Reading a protein interface one mutation at a time: a minibinder on a cold-shock domain

The surface this binder covers is a patch of phenylalanines on the strands of a small, strand-rich domain, with charged residues around it and a loop running along one edge. The target is a CSD domain-containing protein from Actinomycetes; cold-shock domains are best known for binding single-stranded nucleic acids. The binder is a 94-residue minibinder. Every structure and every outcome below was computed by a prediction model, and none has been tested in the laboratory.

Target sequence: MRVVQVATGRILRFDDDRGFGFIAPDAGSEDVFVHANDLLDEKSAFKPGTAVEFEIEEGNRGLKAVDVRAVGGRRPSGSGGGSGFSVELTETLLERMPELTGGQVLRIRQLVADVARDQGVSL
Starting binder sequence: SKEFTVDAGGYTVYMTKRNTLWVMRDGASDAIRILTSEESKYATVTIEPDDNGTSISVTITLKDKVELPQRIKDAVELVKKDGKGVTITVTKSN

Backbone model:
Amino acid sequence: MRVVQVATGRILRFDDDRGFGFIAPDAGSEDVFVHANDLLDEKSAFKPGTAVEFEIEEGNRGLKAVDVRAVGGRRPSGSGGGSGFSVELTETLLERMPELTGGQVLRIRQLVADVARDQGVSL
Amino acid sequence: SKEFTVDAGGYTVYMTKRNTLWVMRDGASDAIRILTSEESKYATVTIEPDDNGTSISVTITLKDKVELPQRIKDAVELVKKDGKGVTITVTKSN
Repeated sequence: MRVVQVATGRILRFDDDRGFGFIAPDAGSEDVFVHANDLLDEKSAFKPGTAVEFEIEEGNRGLKAVDVRAVGGRRPSGSGGGSGFSVELTETLLERMPELTGGQVLRIRQLVADVARDQGVSL
Repeated sequence: SKEFTVDAGGYTVYMTKRNTLWVMRDGASDAIRILTSEESKYATVTIEPDDNGTSISVTITLKDKVELPQRIKDAVELVKKDGKGVTITVTKSN
């Protein structure tokens, strides 16, 4: 099976005026540089703390992210209600599946959101 | 650890909240990593623009009796080749 290596992480900072920023990957300790030209969503979606998916290019200048997209920032659902489902799902996973890592819990949350979106279910 | 940014002479020197140190030239599509988070554990960094705001001086002081890693030497050379707007000096403490 061919597996596309997709990294996840969170935006540390994105400077709209200069068009660059940095990502803290969920795995590993090294920050990853990102340029605005490598964002797949509008720059306004990439605020500090925003969850992102991306690919990492490693070179002699350090780590650079490409094909960067915001995760979970595209909910079309109504306001106010969506965060409640995500919180309850997270608490349920932690309570009923304590062997899961935090990263696994976050990935499950994203998968549930993706399935709901594909089926037209508002969360 | 302390996040901060110094901008001068068409360059940005940036220390992230996770103690990685970067040099970025205005208009470039990538940046040069000077220190990894691990390397920052045994280094002290001072970053100052010159009085005219046309260049940036970066002083990296190594805390331990450790040879300067080749990765850092290579990163310093990349900055030198990029231009004269950022000068990096690496020193050792006693």

In the starting model, the binder's Trp22 and Met24 lie over the target's Phe33, with Trp22 also reaching Phe22 and Met24 reaching Phe20. Tyr14 covers Phe22 and Arg13. Beside them, the binder's Thr16, Thr20 and Arg18 all meet the target's Asp31. At one end, the binder's Glu3 and Asp7 pair with the target's Arg13 and Arg18. At the other, Ile32, Arg33 and Leu78 surround Arg61. In each round, one or two mutations are made to the best design so far, called the parent. Try to guess each result before reading on.

The first round concerns the binder's loop residue Ser29, whose backbone hydrogen-bonds to the target's Lys64 while its side chain makes no listed contact. A change is made to the binder: S29D. The predicted outcome for binding is an improvement, and this design becomes the parent. Asp29 keeps the backbone hydrogen bond, rests against His35 and adds a salt bridge to Lys64. The likely reason is that a longer polar side chain reaches the target where serine's did not, and its negative charge may help beside a lysine.

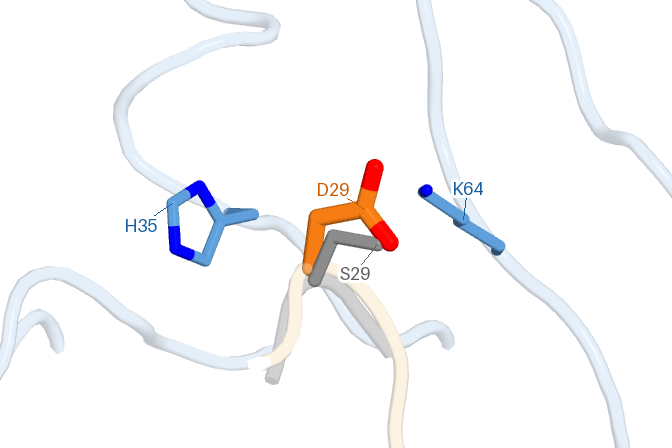
Close-up of S29D, with the old side chain in gray, the new one in orange and the target's His35 and Lys64 in blue. Here and below, any dashes link polar atoms that lie close in one sampled model; the discussion ignores those that don't recur across predictions.

The next round moves to Arg33, on the binder's fourth strand. Its backbone pairs with the backbone of the target's Arg61, and its side chain lies against Gly62. The mutation is R33H. In this model, R33H appears to leave the binder worse at binding the target, so the parent stays. His33 keeps the backbone pairing but loses the contact with Gly62. Elsewhere, the binder's Asp82 gains a salt bridge to Arg61, and Thr12 lets go of Phe20. These small exchanges do not clearly explain the decline.

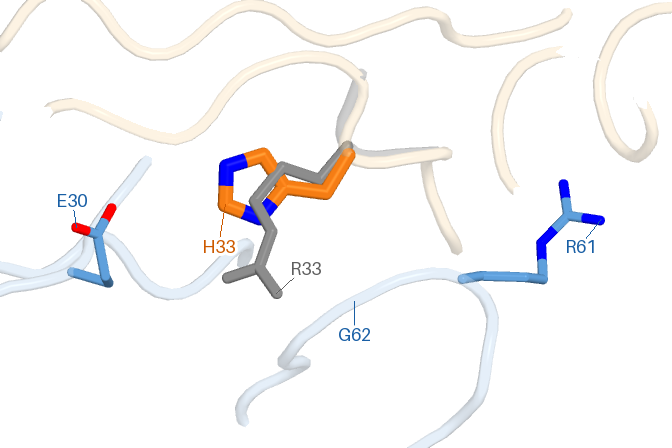
Close-up of R33H, with the old binder laid onto the new pose, beside the target's Glu30, Arg61 and Gly62.

Two neighboring strand residues change together in the following round: T16Y and T20N. In the parent, Thr16 touches the target's Phe22 and Asp31 and hydrogen-bonds to Asp31; Thr20 also contacts and hydrogen-bonds to Asp31. Where T16Y and T20N are made, this binder's predicted affinity slips a long way, and the parent is kept. The model no longer places the binder reliably on the target, so there are no new contacts to read. Tyrosine's bulk, where a small threonine fitted, is a possible cause, but the two mutations cannot be separated.

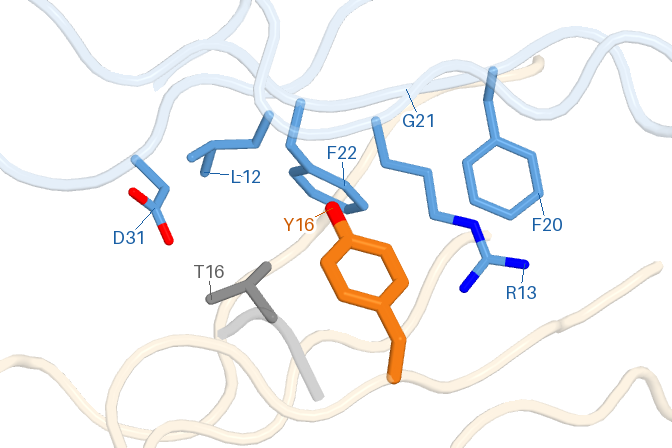
Close-up of T16Y, laid onto the earlier design's pose, near the target's Phe22 and Asp31.

Next come two more strand positions that face the phenylalanines: Y14W and M24Y. Tyr14 covers Arg13 and Phe22, and Met24 covers Phe20 and Phe33. For the binder carrying both, the association with the target is predicted to be on par with the parent, which remains in place. Trp14 now touches Arg13, Asp15, Phe20 and Phe22. Tyr24 keeps both phenylalanines and adds contact and a hydrogen bond with His35. Meanwhile, the binder's Asp29 loses its contact with His35 and its salt bridge to Lys64. Gains in one place may be offset by losses in the other.

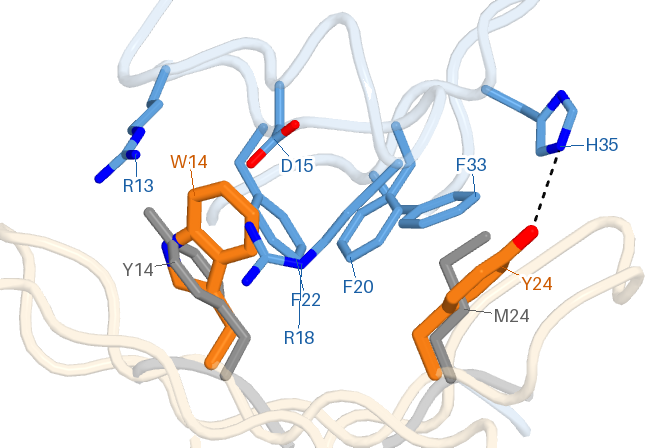
Close-up of Y14W and M24Y, with the target's Arg13, Phe20, Phe22, Phe33 and His35.

Thr16 returns in this round, paired with a residue on the binder's second helix: T16V and L78F. Leu78 sits against the target's Asn60 and Arg61. A change is made to the binder at both positions, and the predicted outcome for binding is a steep decline; the parent is unchanged. Phe78 keeps the contacts leucine had. Val16 still touches Phe22 but loses both its contact and its hydrogen bond with Asp31, and Thr12 no longer touches Phe20. Valine is close to threonine in size but has no hydroxyl, so the lost polar contact with Asp31 is a plausible reason, though L78F may share the blame.

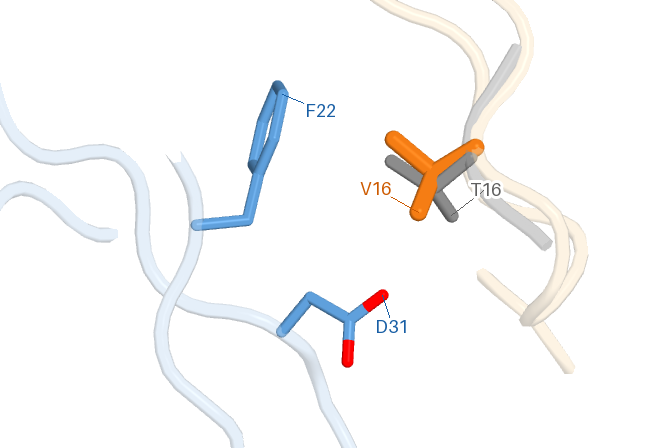
Close-up of T16V, with the old binder laid onto the new pose, near the target's Phe22 and Asp31.

The mutations now are Y14W and R18W. The binder's Arg18, in a loop, touches Leu12, Ala24 and Asp31, forms a salt bridge with Asp31, and uses its side chain to hydrogen-bond to the backbone of Ser29. In this model, Y14W with R18W appears to leave the binder worse at binding the target, and the parent stands. Trp14 covers Arg13, Phe20 and Phe22, but Trp18 touches only Ala24. The binder's Arg33 gains a salt bridge to Glu30, while Asp29 loses its own to Lys64 and Thr36 loses contact with Glu30. A likely factor is that tryptophan leaves Asp31 without the polar partner it had at position 18.

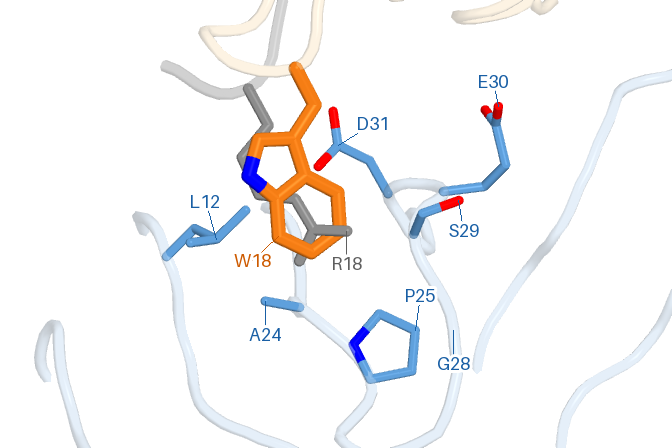
Close-up of R18W, with the target's Leu12, Ala24, Ser29 and Asp31 among the residues drawn.

Met24 is then tested alone, as M24W. In the parent it covers Phe20 and Phe33. Where M24W is made, this binder's predicted affinity is preserved, with no gain to carry forward, so the parent remains. Trp24 holds both phenylalanines and adds the target's Arg18. Around it, contacts reshuffle: the binder's Glu3 loses its salt bridge to Arg13, while Thr5 gains a hydrogen bond to that same arginine. Both side chains are large and largely nonpolar, which may be why one can stand in for the other.

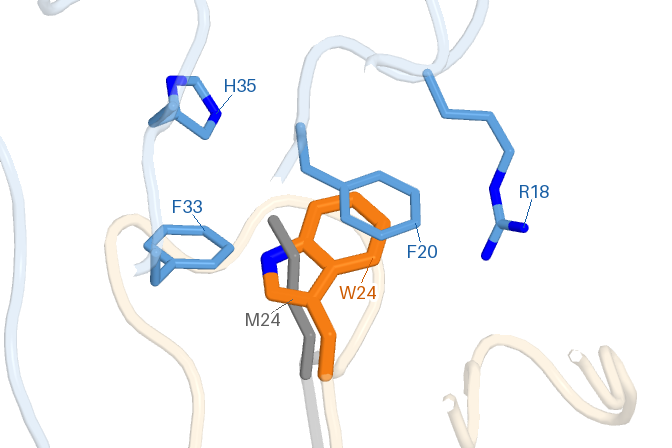
Close-up of M24W, with the target's Arg18, Phe20, Phe33 and His35.

The binder's Arg18 is next, changed by itself: R18N. The parent's arginine has the salt bridge to Asp31, the hydrogen bond to the backbone of Ser29, and contacts with Leu12 and Ala24. For the binder carrying R18N, the association with the target is predicted to be on par with the parent, which is retained. Asn18 reaches only Asp31, touching it and hydrogen-bonding to it. Nearby, the binder's Thr12 and Asp26 gain a hydrogen bond and a salt bridge to the target's own Arg18. A shorter polar side chain that still answers Asp31 may be enough here.

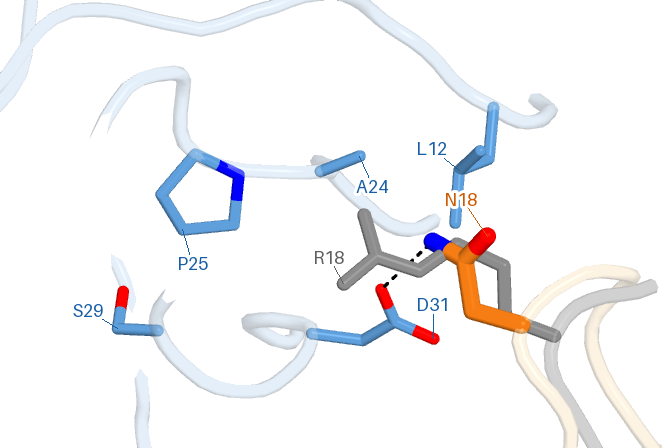
Close-up of R18N, with the target's Leu12, Ala24, Ser29 and Asp31 among the residues drawn.

One residue earlier in the same loop, Lys17 touches only the target's Leu12. A change is made to the binder: K17E. The predicted outcome for binding is no change, and the parent stays. Glu17 touches Leu12 just as lysine did, although Asp29 loses its salt bridge to Lys64. Since Leu12 is uncharged, reversing the charge beside it would be expected to matter little.

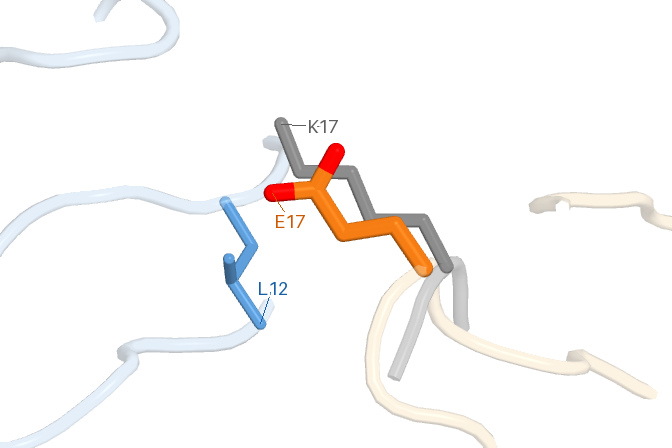
Close-up of K17E beside the target's Leu12.

The first helix of the binder carries Ser37, which hydrogen-bonds to the target's Glu30 through both its backbone and its side chain. The mutation is S37R. In this model, S37R appears to leave the binder better at binding the target, and it joins S29D in the new parent. Arg37 keeps the backbone hydrogen bond to Glu30, lies against that residue, and extends its side chain to hydrogen-bond with the backbone of Ser29. The cost is Thr12's contact with Phe20 and Asp29's salt bridge to Lys64. A long, positively charged side chain plausibly suits a spot next to a glutamate.

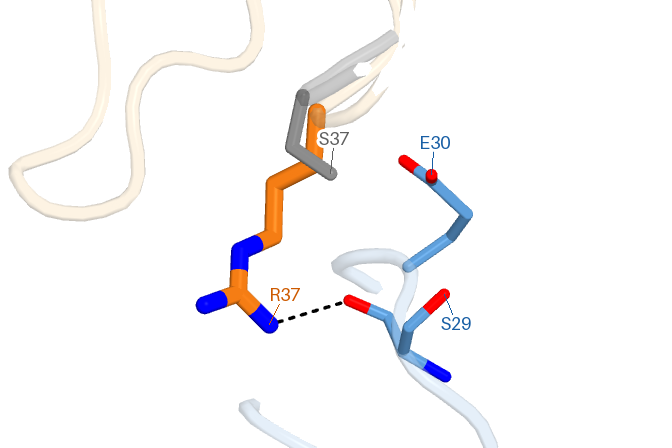
Close-up of S37R, with the target's Ser29 and Glu30.

Met24, still over Phe20 and Phe33, is now changed to another aromatic residue: M24F. Where M24F is made, this binder's predicted affinity slips, and the parent is kept. Yet Phe24 touches Phe20, Phe22 and Phe33, one more than methionine did, and Asp29 and Asp82 gain salt bridges to Lys64 and Arg61. The contacts do not explain this result; on paper they look richer.

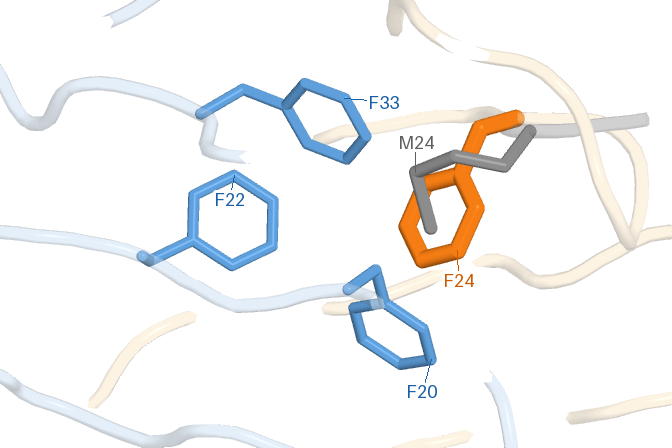
Close-up of M24F, with the target's Phe20, Phe22 and Phe33.

The following round combines K17S and R33N. Lys17 has only slight contact with Leu12, while Arg33 pairs backbone to backbone with Arg61 and touches Gly62. For the binder carrying both, the association with the target is predicted to be favored over the parent, and the pair is carried forward. Ser17 remains on the fringe. Asn33 keeps the backbone pairing and gives up Gly62, while the backbone of Glu38 gains a hydrogen bond to Glu30. That new bond may contribute, but the local contacts do not show why asparagine should do well, and neither mutation can be credited alone.

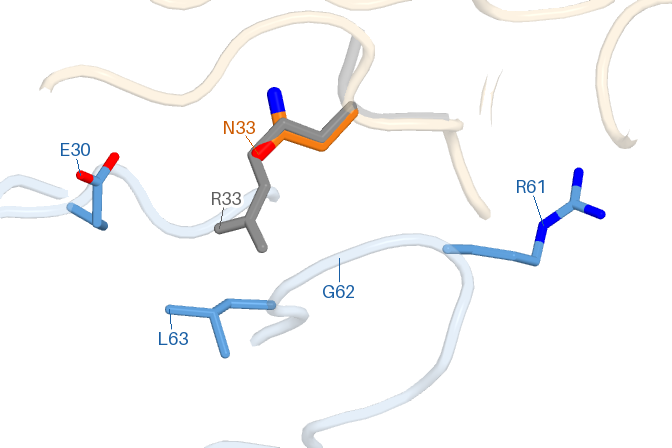
Close-up of R33N, with the target's Glu30, Arg61, Gly62 and Leu63.

In the loop before strand four, the backbone of Ala28 hydrogen-bonds to the target's His35. A change is made to the binder: A28L. The predicted outcome for binding is no change, so the parent stays. In the model the hydrogen bond is gone, and Leu28 merely grazes His35. Nothing in the contacts shows what makes up for the loss, so this bond may contribute little.

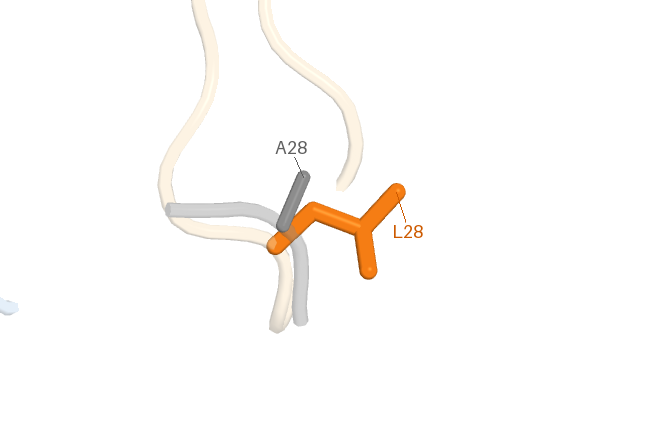
Close-up of A28L, where no target residue lies near enough to be drawn.

Two phenylalanines are introduced next: I32F and R37F. Ile32 lies against the target's Arg61, and Arg37 hydrogen-bonds to Glu30 through its backbone and to the backbone of Ser29 through its side chain. In this model, I32F with R37F appears to leave the binder worse at binding the target, and the parent holds. Phe32 still covers Arg61. Phe37 keeps its backbone bond and touches Ser29, but its side chain cannot hydrogen-bond there, and Leu78 loses Asn60 and Arg61. Losing arginine's polar reach is a reasonable suspect, though I32F could also contribute.

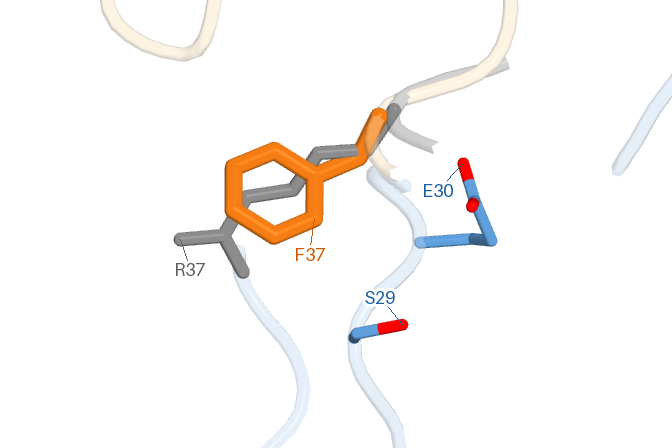
Close-up of R37F, with the target's Ser29 and Glu30.

Position 29 comes back as D29N. In the current parent, Asp29 touches His35 and its backbone hydrogen-bonds to Lys64, but the earlier salt bridge is absent. Where D29N is made, this binder's predicted affinity is preserved, and the parent does not change. Asn29 keeps the backbone bond and swaps the contact with His35 for a hydrogen bond to Asn37. A polar side chain of this size may serve here with or without the charge.

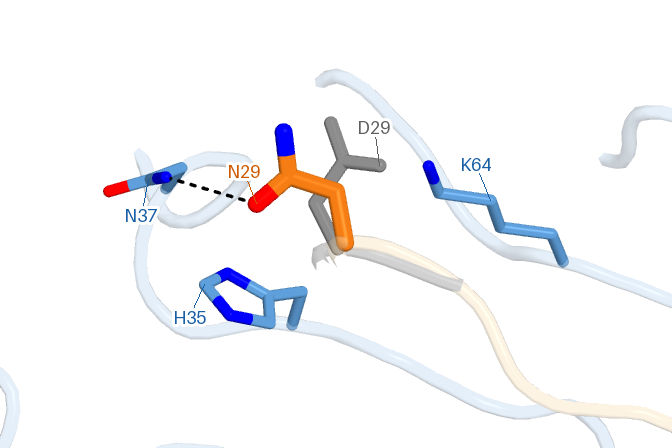
Close-up of D29N, with the target's His35, Asn37 and Lys64.

This round changes W22H and E38Y together. Trp22 covers the target's Phe22, Asp31 and Phe33; Glu38 supplies a backbone hydrogen bond to Glu30. For the binder carrying both, the association with the target is predicted to be strongly disfavored relative to the parent, which stays in place. The model finds no dependable placement for this binder, so there are no new contacts to compare. Histidine is smaller and more polar than tryptophan and would cover the phenylalanines less well, a likely reason, though E38Y is not ruled out.

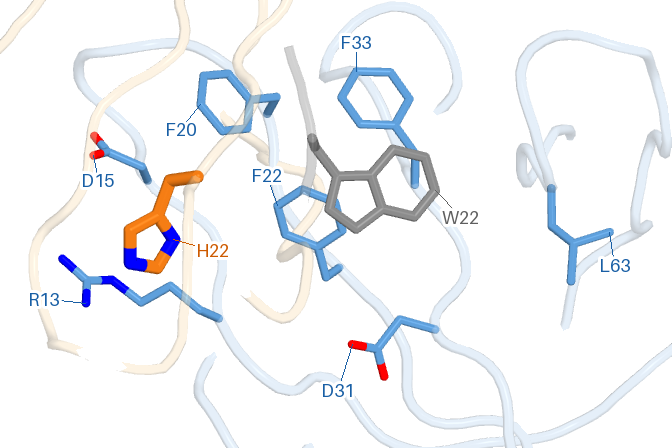
Close-up of W22H, laid onto the earlier design's pose, with the target's Phe22, Asp31 and Phe33 among the residues drawn.

That was the last round. The best design carries S29D, S37R, K17S and R33N, and is predicted to bind far better than the starting binder.

Best binder sequence: SKEFTVDAGGYTVYMTSRNTLWVMRDGADDAINILTREESKYATVTIEPDDNGTSISVTITLKDKVELPQRIKDAVELVKKDGKGVTITVTKSN

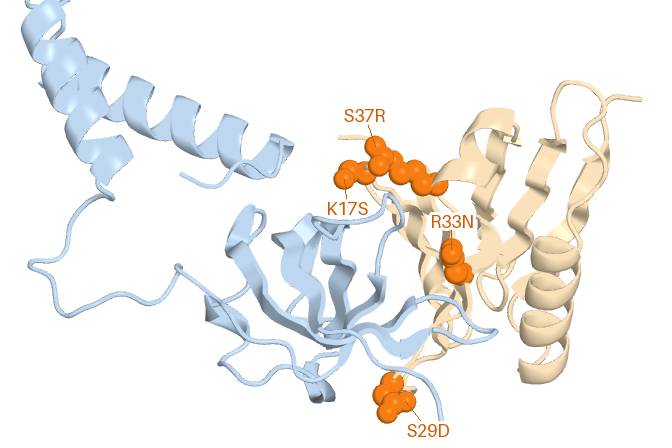
The whole complex, with the target in pale blue, the binder in pale orange and the side chains that differ from the start as orange spheres.

What does this target want from a binder? The predictions favor a broad nonpolar face over Phe20, Phe22 and Phe33. Tryptophan at binder position 22 looks like the piece to keep, although its one replacement came with a second mutation. At position 24, methionine and tryptophan do equally well and phenylalanine does worse, so counting aromatic contacts is a poor guide.

The target's Asp31 appears to want polar partners. A small side chain with a hydroxyl, threonine, is favored at position 16; tyrosine and valine there both came with large predicted losses, each alongside another mutation. At position 18, arginine or asparagine can answer Asp31, while tryptophan is best avoided, with the caution that it was tried only together with Y14W.

Along the edge, the predictions favor a long, positively charged arginine at position 37, near Glu30 and Ser29, and a polar aspartate or asparagine at position 29, near His35 and Lys64. At position 33, the backbone pairing with Arg61 survives every mutation tried; asparagine is favored in combination with K17S, and histidine is not. Position 17 sits at the margin and tolerates a change of charge. The broadest lesson is to protect the phenylalanine-covering core and the polar contacts to Asp31, and to look for gains at the rim, where the predicted improvements in this series arose.